Researcher: The site has an oily isoleucine in the middle of an acidic loop. It belongs to a DUF86 domain-containing protein from an Actinomycetes bacterium, and the binder is an antibody Fv.

Target: MAEERLILDYLQDILDAMAKARAFLGNMDRREFEQDERTSYAVIRALEVAGEAARHIPEEIVKRYPKIPWSDMIGMRNVLIHDYIEVDLEAVWLTVKDDLPEAEEEIKRTIEELSDD

Starting design: VH: DVQLQESGPSLVKPSQTLSLTCSVTGDSVSSSSWSWIRKFPGNRLEYMGFVNKKGETAYNPSLKSRISITRDTSKNQYYLDLNSVTTEDTATYYCANTKKDYWGQGTLVTVSA VL: DIVLTQSPATLSVTPGNSVSLSCRASQSVFRLLHWYQQKSHESPRLLIKYISTRVSGIPSRFSGSGSGTDFTLSINSVETEDFGMYFCQQSSLFPYTFGGGTKLEIK

What holds them together?

Modeller: All structures and binding outcomes here are computed predictions, with no assay behind them. Numbering runs sequentially along each chain; H: marks the heavy chain, L: the light, and target residues have no prefix.

That isoleucine, Ile85, lies against H:Phe50 and H:Glu56, while H:Asn52 hydrogen-bonds to its backbone. H:Ser33 bonds to Glu86, and L:Tyr96 to Asp83. The light chain also covers the neighbouring helices, with L:Phe30 on Met76, L:Leu32 on Val79 and L:Tyr50 on Ala91 and Leu94. L:Lys49 and L:Arg31 form salt bridges with Glu90 and Asp99. Each trial alters the template, meaning the best design so far.

Researcher: Take H:Lys99 to Arg, L:Phe30 to Ile and L:Thr53 to Ile. Does that bind worse than the start?

Modeller: No, it is predicted to bind better, and becomes the template. In CDR-H3, the lysine only grazed the acidic loop; arginine's broader charged group pairs with Glu86, bonds to its backbone and rests on Asp88. L:Ile30 keeps Asp72 and Met76 and adds Gly75, while L:Ile53 brings a nonpolar contact to Leu94. Any of these could contribute.

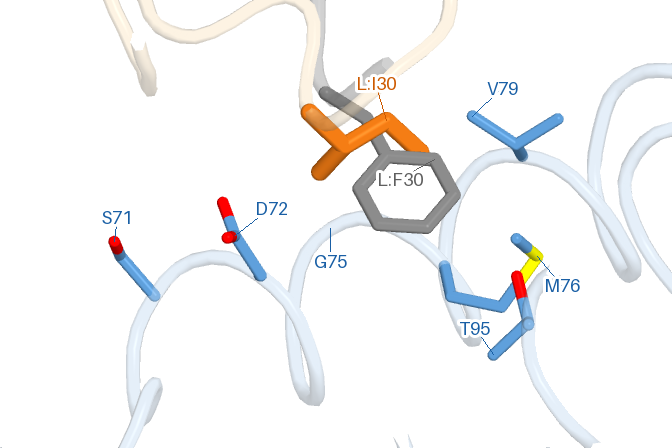
L:Phe30 to Ile near Asp72, Gly75 and Met76, with the old side chain gray, the new one orange and target residues blue. These views use one predicted model apiece and draw its polar contacts as dashes; the discussion ignores those that don't recur across predictions.

Researcher: How would H:Phe50 to Arg, L:Ile30 to Tyr and L:Ile53 to Leu alter engagement?

Modeller: Predicted engagement weakens sharply. In CDR-H2, arginine gives up the ring's packing on Ile85 and Glu86, and the H:Asn52 backbone bond and H:Arg99 salt bridge go too. L:Leu53 only brushes Leu94. New hydrogen bonds from L:Tyr30 to Thr95 and Asp99 apparently cannot compensate.

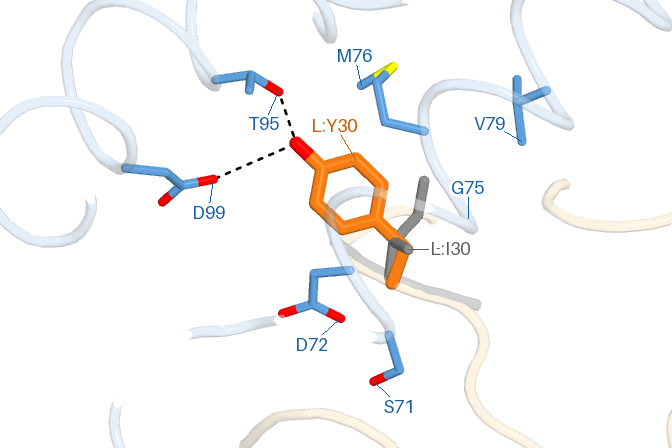
L:Ile30 to Tyr near Asp72, Met76, Thr95 and Asp99.

Researcher: Which way does affinity move with L:Arg31 to Lys, L:Tyr50 to Arg and L:Ser92 to Thr?

Modeller: Steeply downward, by prediction. L:Tyr50, in CDR-L2, bonded to Asp88 and lay across Glu90, Ala91 and Leu94. Arginine keeps only Leu94 and turns to Asp99, which L:Lys31 also pairs with. Position 92 stays peripheral, so losing the ring is the likeliest cost.

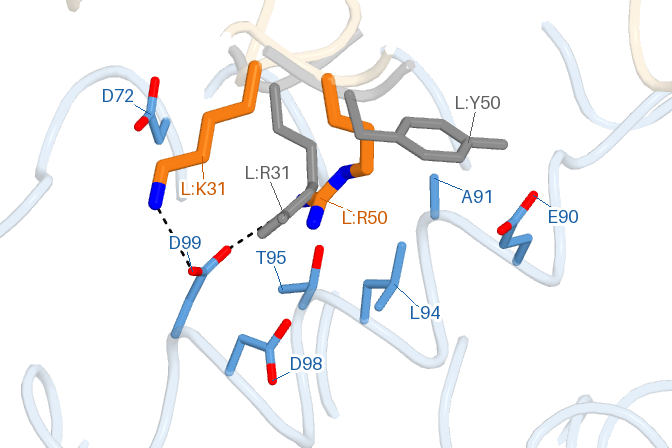
L:Tyr50 to Arg and L:Arg31 to Lys near Glu90, Ala91, Leu94 and Asp99.

Researcher: Are H:Phe50 to Tyr, H:Asn52 to Asp and H:Ala58 to Thr favourable?

Modeller: No, they are modelled as very unfavourable. Tyrosine leaves Ile85 and Glu86, aspartate loses the backbone bond, and threonine makes no lasting contact, though H:Lys54 now meets Ile85. Aspartate lacks asparagine's hydrogen-bond donor and brings negative charge to an acidic loop, which may contribute.

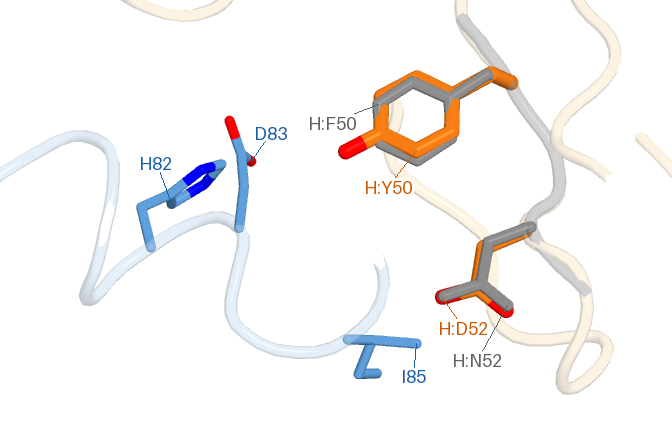
H:Phe50 to Tyr and H:Asn52 to Asp near His82, Asp83 and Ile85, with the old binder overlaid on the new pose.

Researcher: Is binding tighter or looser with L:Lys49 to Arg and L:Ser92 to Asn?

Modeller: Much looser in the prediction. Yet framework position 49 keeps its salt bridge to Glu90, and L:Asn92 packs against Val79, which serine only skimmed. The contacts don't explain this drop.

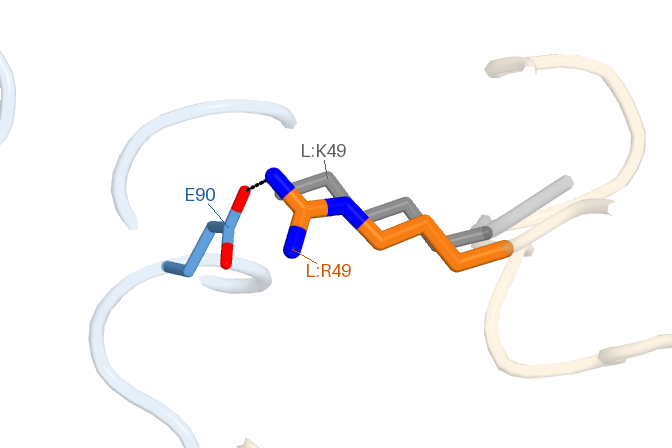
L:Lys49 to Arg beside Glu90.

Researcher: Does H:Phe50 to Pro with L:Ser92 to Thr bind worse than the template?

Modeller: Yes, it is predicted to be worse. Proline's small ring doesn't reach Ile85 or Glu86 as phenylalanine did. That loss seems to outweigh L:Thr92 settling on Val79 and H:Arg99 pairing with Asp88.

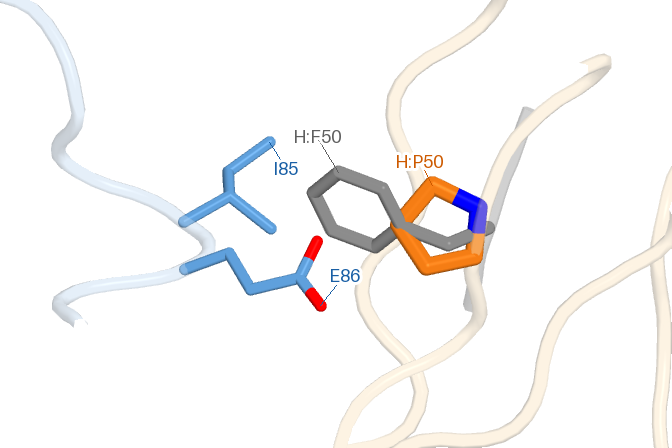
H:Phe50 to Pro near Ile85 and Glu86.

Researcher: What do H:Ser33 to Trp, H:Ala58 to Glu and L:Tyr96 to Phe do to engagement?

Modeller: They are expected to weaken it. In CDR-H1, tryptophan trades serine's Glu86 bond for packing on Ile85. L:Phe96 joins it there, whereas the tyrosine had only light contact with Asp83 and Glu86 in this template. H:Glu58 bonds to His82, and H:Asn52 switches to the Tyr84 backbone. The loop seems to be held in a shifted, less suitable position.

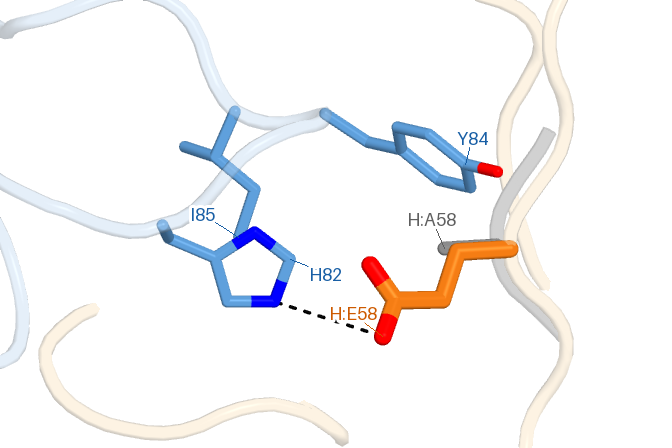
H:Ala58 to Glu near His82, Tyr84 and Ile85, with the old binder overlaid on the new pose.

Researcher: Where does affinity go with H:Ala58 to Lys and L:Arg31 to Lys?

Modeller: Upward, by prediction, and both changes enter the template. Alanine hardly reached Ile85; lysine lays its long carbon chain against it, bonds to the His82 backbone and pairs with Asp83. L:Lys31 gives up Leu94 but keeps the Asp99 salt bridge, and H:Arg99 gains one with Asp88. Position 58 is the plausible driver, though it isn't tested alone.

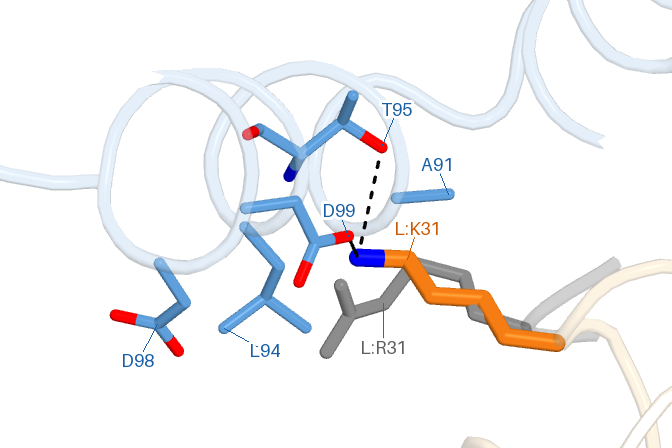
L:Arg31 to Lys near Leu94, Thr95 and Asp99.

Researcher: Is it favourable to change H:Glu56 to Phe, L:Tyr50 to Lys and L:Ser92 to Phe?

Modeller: No, the prediction is strongly unfavourable. L:Lys50 pairs with Asp88 and Glu90 but lets go of Leu94. L:Phe92 reaches Gly75 and Val79 while L:Leu32 loses Val79, and H:Phe56 simply keeps the Ile85 contact. Matching charges seems a poor substitute for tyrosine's broad cover.

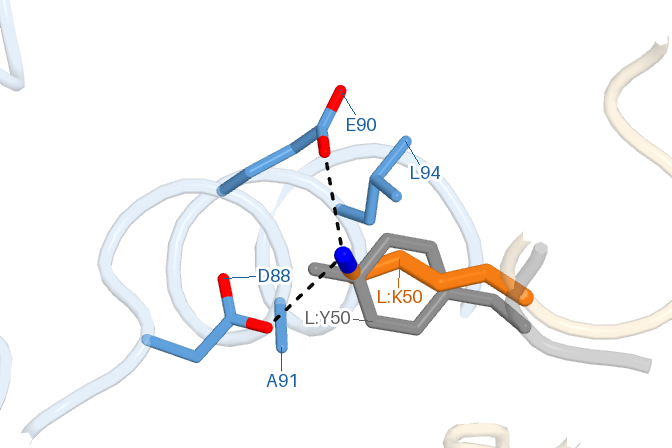
L:Tyr50 to Lys near Asp88, Glu90, Ala91 and Leu94.

Researcher: Do L:Ile30 to His and L:Tyr96 to Gln tighten or loosen binding?

Modeller: They are predicted to loosen it. In CDR-L1, the more polar histidine bonds to Asp72 and touches Ser71, but abandons nonpolar Met76. L:Gln96 loses even tyrosine's faint contact with the loop, and H:Arg99 stops packing on Glu86. The lost packing may outweigh the new bond.

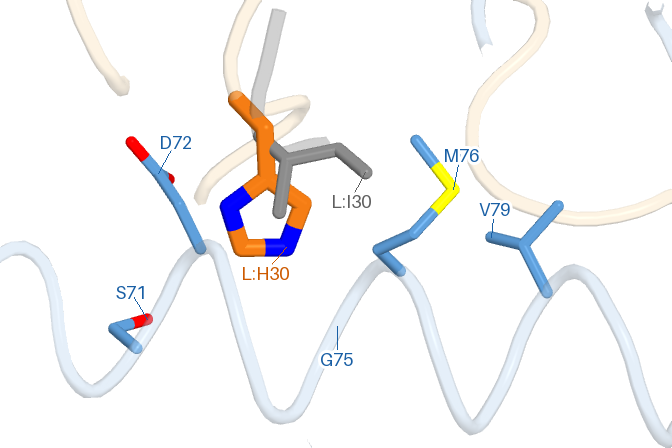
L:Ile30 to His near Ser71, Asp72, Gly75 and Met76.

Researcher: Is the design worse with H:Glu56 to Met, H:Lys58 to Tyr and L:Lys31 to His?

Modeller: Yes, far worse in the model. Replacing the lysines removes their salt bridges to Asp83 and Asp99. H:Tyr58 bonds to the Tyr84 backbone instead, and L:His31 to Ala91 and Thr95. H:Met56 leaves Ile85, and H:Asn52 loses its backbone bond. Neutral hydrogen bonds may serve this acidic surface less well than positive charges at these positions.

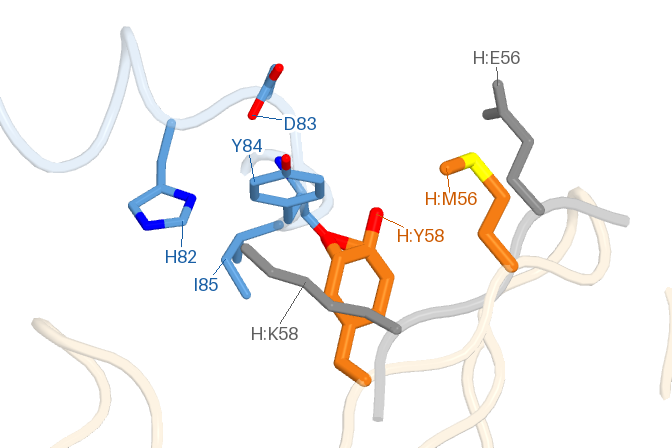
H:Lys58 to Tyr and H:Glu56 to Met near Asp83, Tyr84 and Ile85.

Researcher: How does engagement respond to H:Phe50 to Leu and L:Tyr50 to Trp?

Modeller: It is predicted to weaken greatly. The model cannot place this binder reliably, so there are no new contacts to interpret. Both rings that spanned several target residues are replaced together, and their effects can't be separated.

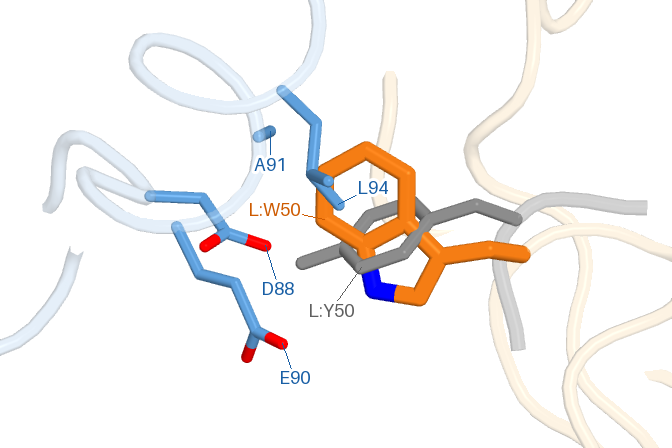
L:Tyr50 to Trp near Asp88, Glu90, Ala91 and Leu94.

Researcher: In which direction do L:Ser52 to Lys, L:Ser92 to Ala and L:Phe94 to Arg shift affinity?

Modeller: Predicted affinity rises, making this the template. In CDR-L3, phenylalanine only brushed Asp83, whereas arginine packs against it and complements its charge. H:Lys58 loses its own bridge to Asp83, and H:Arg99 its packing on Glu86. L:Lys52 makes no stable contact and L:Ala92 only skims Val79, so L:Arg94 is the likeliest contributor.

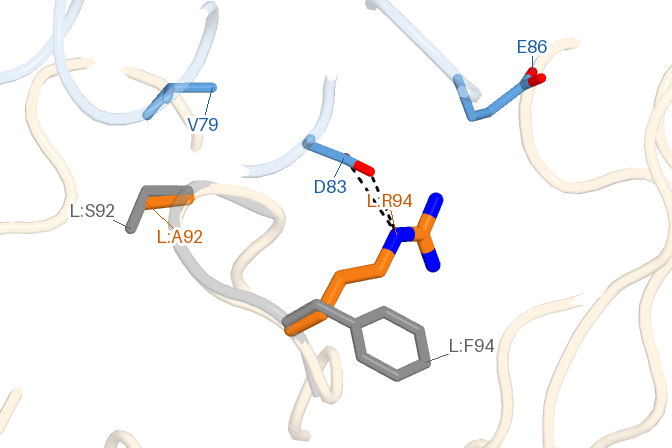
L:Phe94 to Arg and L:Ser92 to Ala near Val79, Asp83 and Glu86.

Researcher: Would H:Asn52 to Arg, H:Arg99 to Ser and L:Tyr50 to His be favourable?

Modeller: No, they are computed to be highly unfavourable. L:His50 preserves tyrosine's contacts and adds a bond to Glu90, which suggests the trouble lies in the heavy chain. H:Arg52 exchanges the Ile85 backbone bond for a bridge to Asp83, short H:Ser99 loses Glu86 and Asp88, and H:Phe50 comes off the loop.

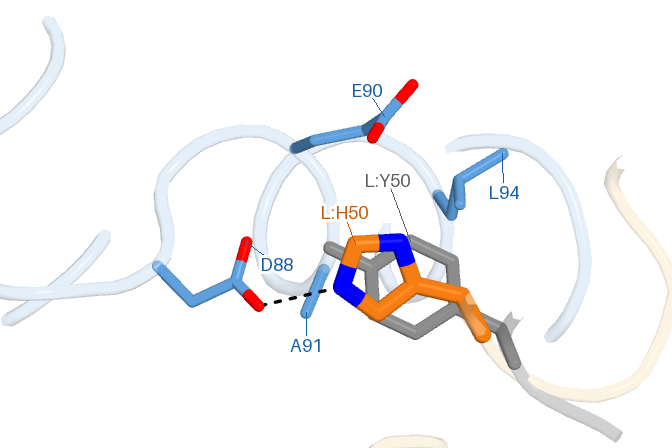
L:Tyr50 to His near Asp88, Glu90, Ala91 and Leu94.

Researcher: Tighter or looser with H:Asn52 to Met, L:Ile53 to Thr and L:Tyr96 to Phe?

Modeller: Far looser, the model predicts. Methionine lies on Ile85 and Glu86 but cannot donate the backbone bond, and H:Phe50 loses both residues, perhaps crowded out. L:Thr53 hardly reaches Leu94, and L:Phe96 lacks the hydroxyl that bonds to Asp83 in this template.

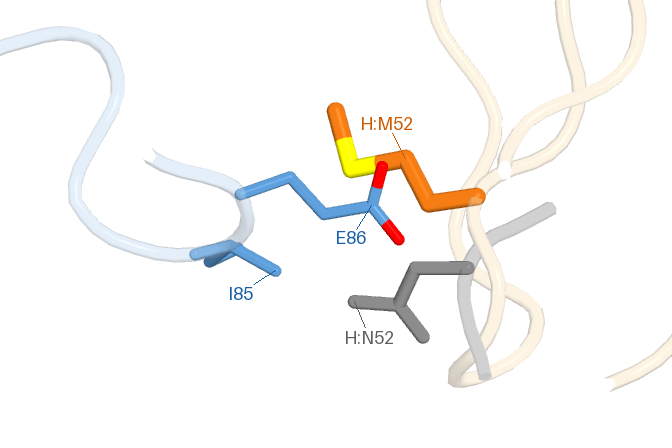
H:Asn52 to Met near Ile85 and Glu86.

Researcher: Do H:Arg99 to Lys, L:Ile53 to Val and L:Tyr96 to Val make binding worse?

Modeller: Yes, predicted binding is worse. Lysine keeps the charge but loses the Glu86 backbone bond and Asp88 packing, so arginine's shape probably matters. The smaller valines also fall short, with L:Val53 only grazing Leu94 and L:Val96 losing Asp83.

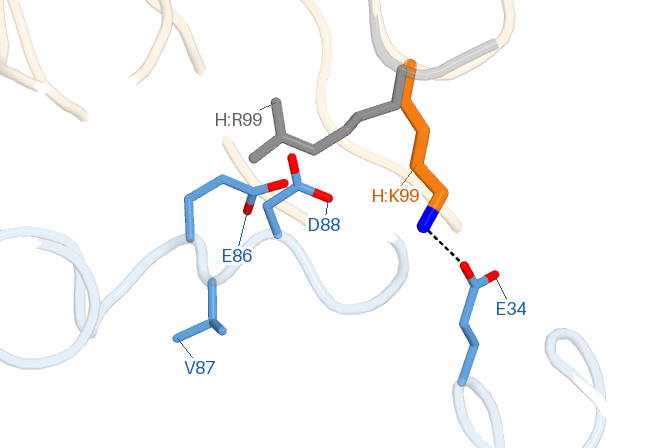
H:Arg99 to Lys near Glu86, Val87 and Asp88.

Researcher: What happens to engagement with H:Ser33 to Ile and L:Ser91 to Met?

Modeller: It weakens greatly in the prediction. Isoleucine touches Glu86 but has no hydroxyl to bond with it. H:Asn52 turns from the Ile85 backbone to Glu86, H:Phe50 loses Ile85, and L:Met91 drops serine's faint Asp88 contact. Added bulk may be upsetting the fit around the loop.

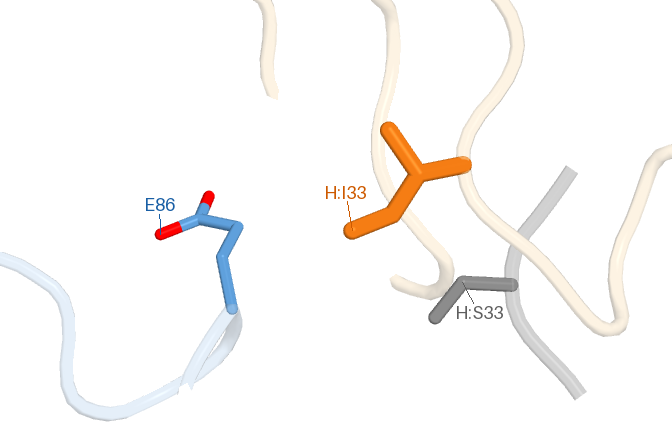
H:Ser33 to Ile beside Glu86.

Researcher: Which way do H:Asn52 to Gly, H:Arg99 to Tyr and L:Ala92 to Glu move affinity?

Modeller: Far downward, by prediction, with no trustworthy pose to inspect. The changes remove the side chains that bonded to the Ile85 and Glu86 backbone and add an acid near an acidic site. Any of them might be responsible.

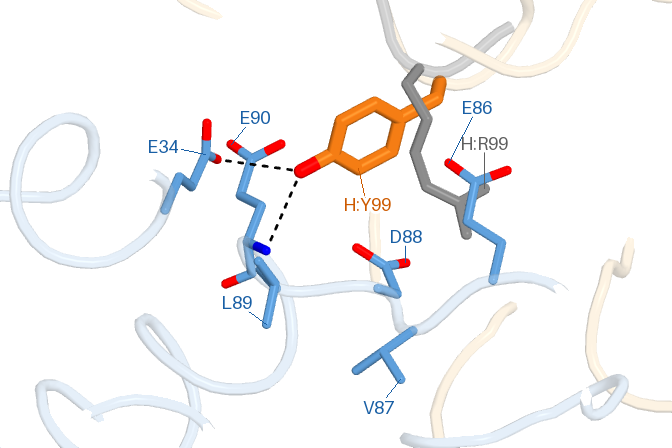
H:Arg99 to Tyr near Glu86, Asp88 and Glu90.

Researcher: Which design comes out best overall?

Modeller: The one carrying H:Lys58, H:Arg99, L:Ile30, L:Lys31, L:Lys52, L:Ile53, L:Ala92 and L:Arg94. It is predicted to bind far better than the start, with a confidently modelled interface.

Final design: VH: DVQLQESGPSLVKPSQTLSLTCSVTGDSVSSSSWSWIRKFPGNRLEYMGFVNKKGETKYNPSLKSRISITRDTSKNQYYLDLNSVTTEDTATYYCANTRKDYWGQGTLVTVSA VL: DIVLTQSPATLSVTPGNSVSLSCRASQSVIKLLHWYQQKSHESPRLLIKYIKIRVSGIPSRFSGSGSGTDFTLSINSVETEDFGMYFCQQSALRPYTFGGGTKLEIK

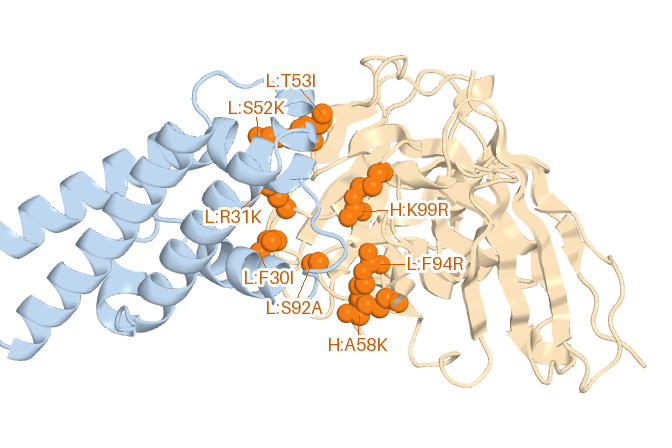
The whole final complex, with the target pale blue, the binder pale orange and side chains that differ from the start as orange spheres.

Researcher: What does this target want from a binder?

Modeller: The predictions favour a close fit around the acidic loop: phenylalanine at H:50 against Ile85, asparagine at H:52 bonding to its backbone, and small, polar H:Ser33 at Glu86. H:Arg99 holds the Glu86 backbone and Asp88, while L:Arg94 and L:Tyr96 meet Asp83.

On the helices, they favour L:Tyr50 spanning Asp88, Glu90, Ala91 and Leu94, with nonpolar L:Ile30, L:Leu32 and L:Ile53 on Met76, Val79 and Leu94. Positive L:Lys49 and L:Lys31 pair with Glu90 and Asp99.

They argue against bulk at H:33, replacing H:Phe50 or H:Asn52, and trading L:Tyr50 for a flexible charged side chain. These are inferences, because the changes always come in groups. Positive charge appears to help when it reaches an acid without sacrificing that packing or the bonds to the loop's backbone.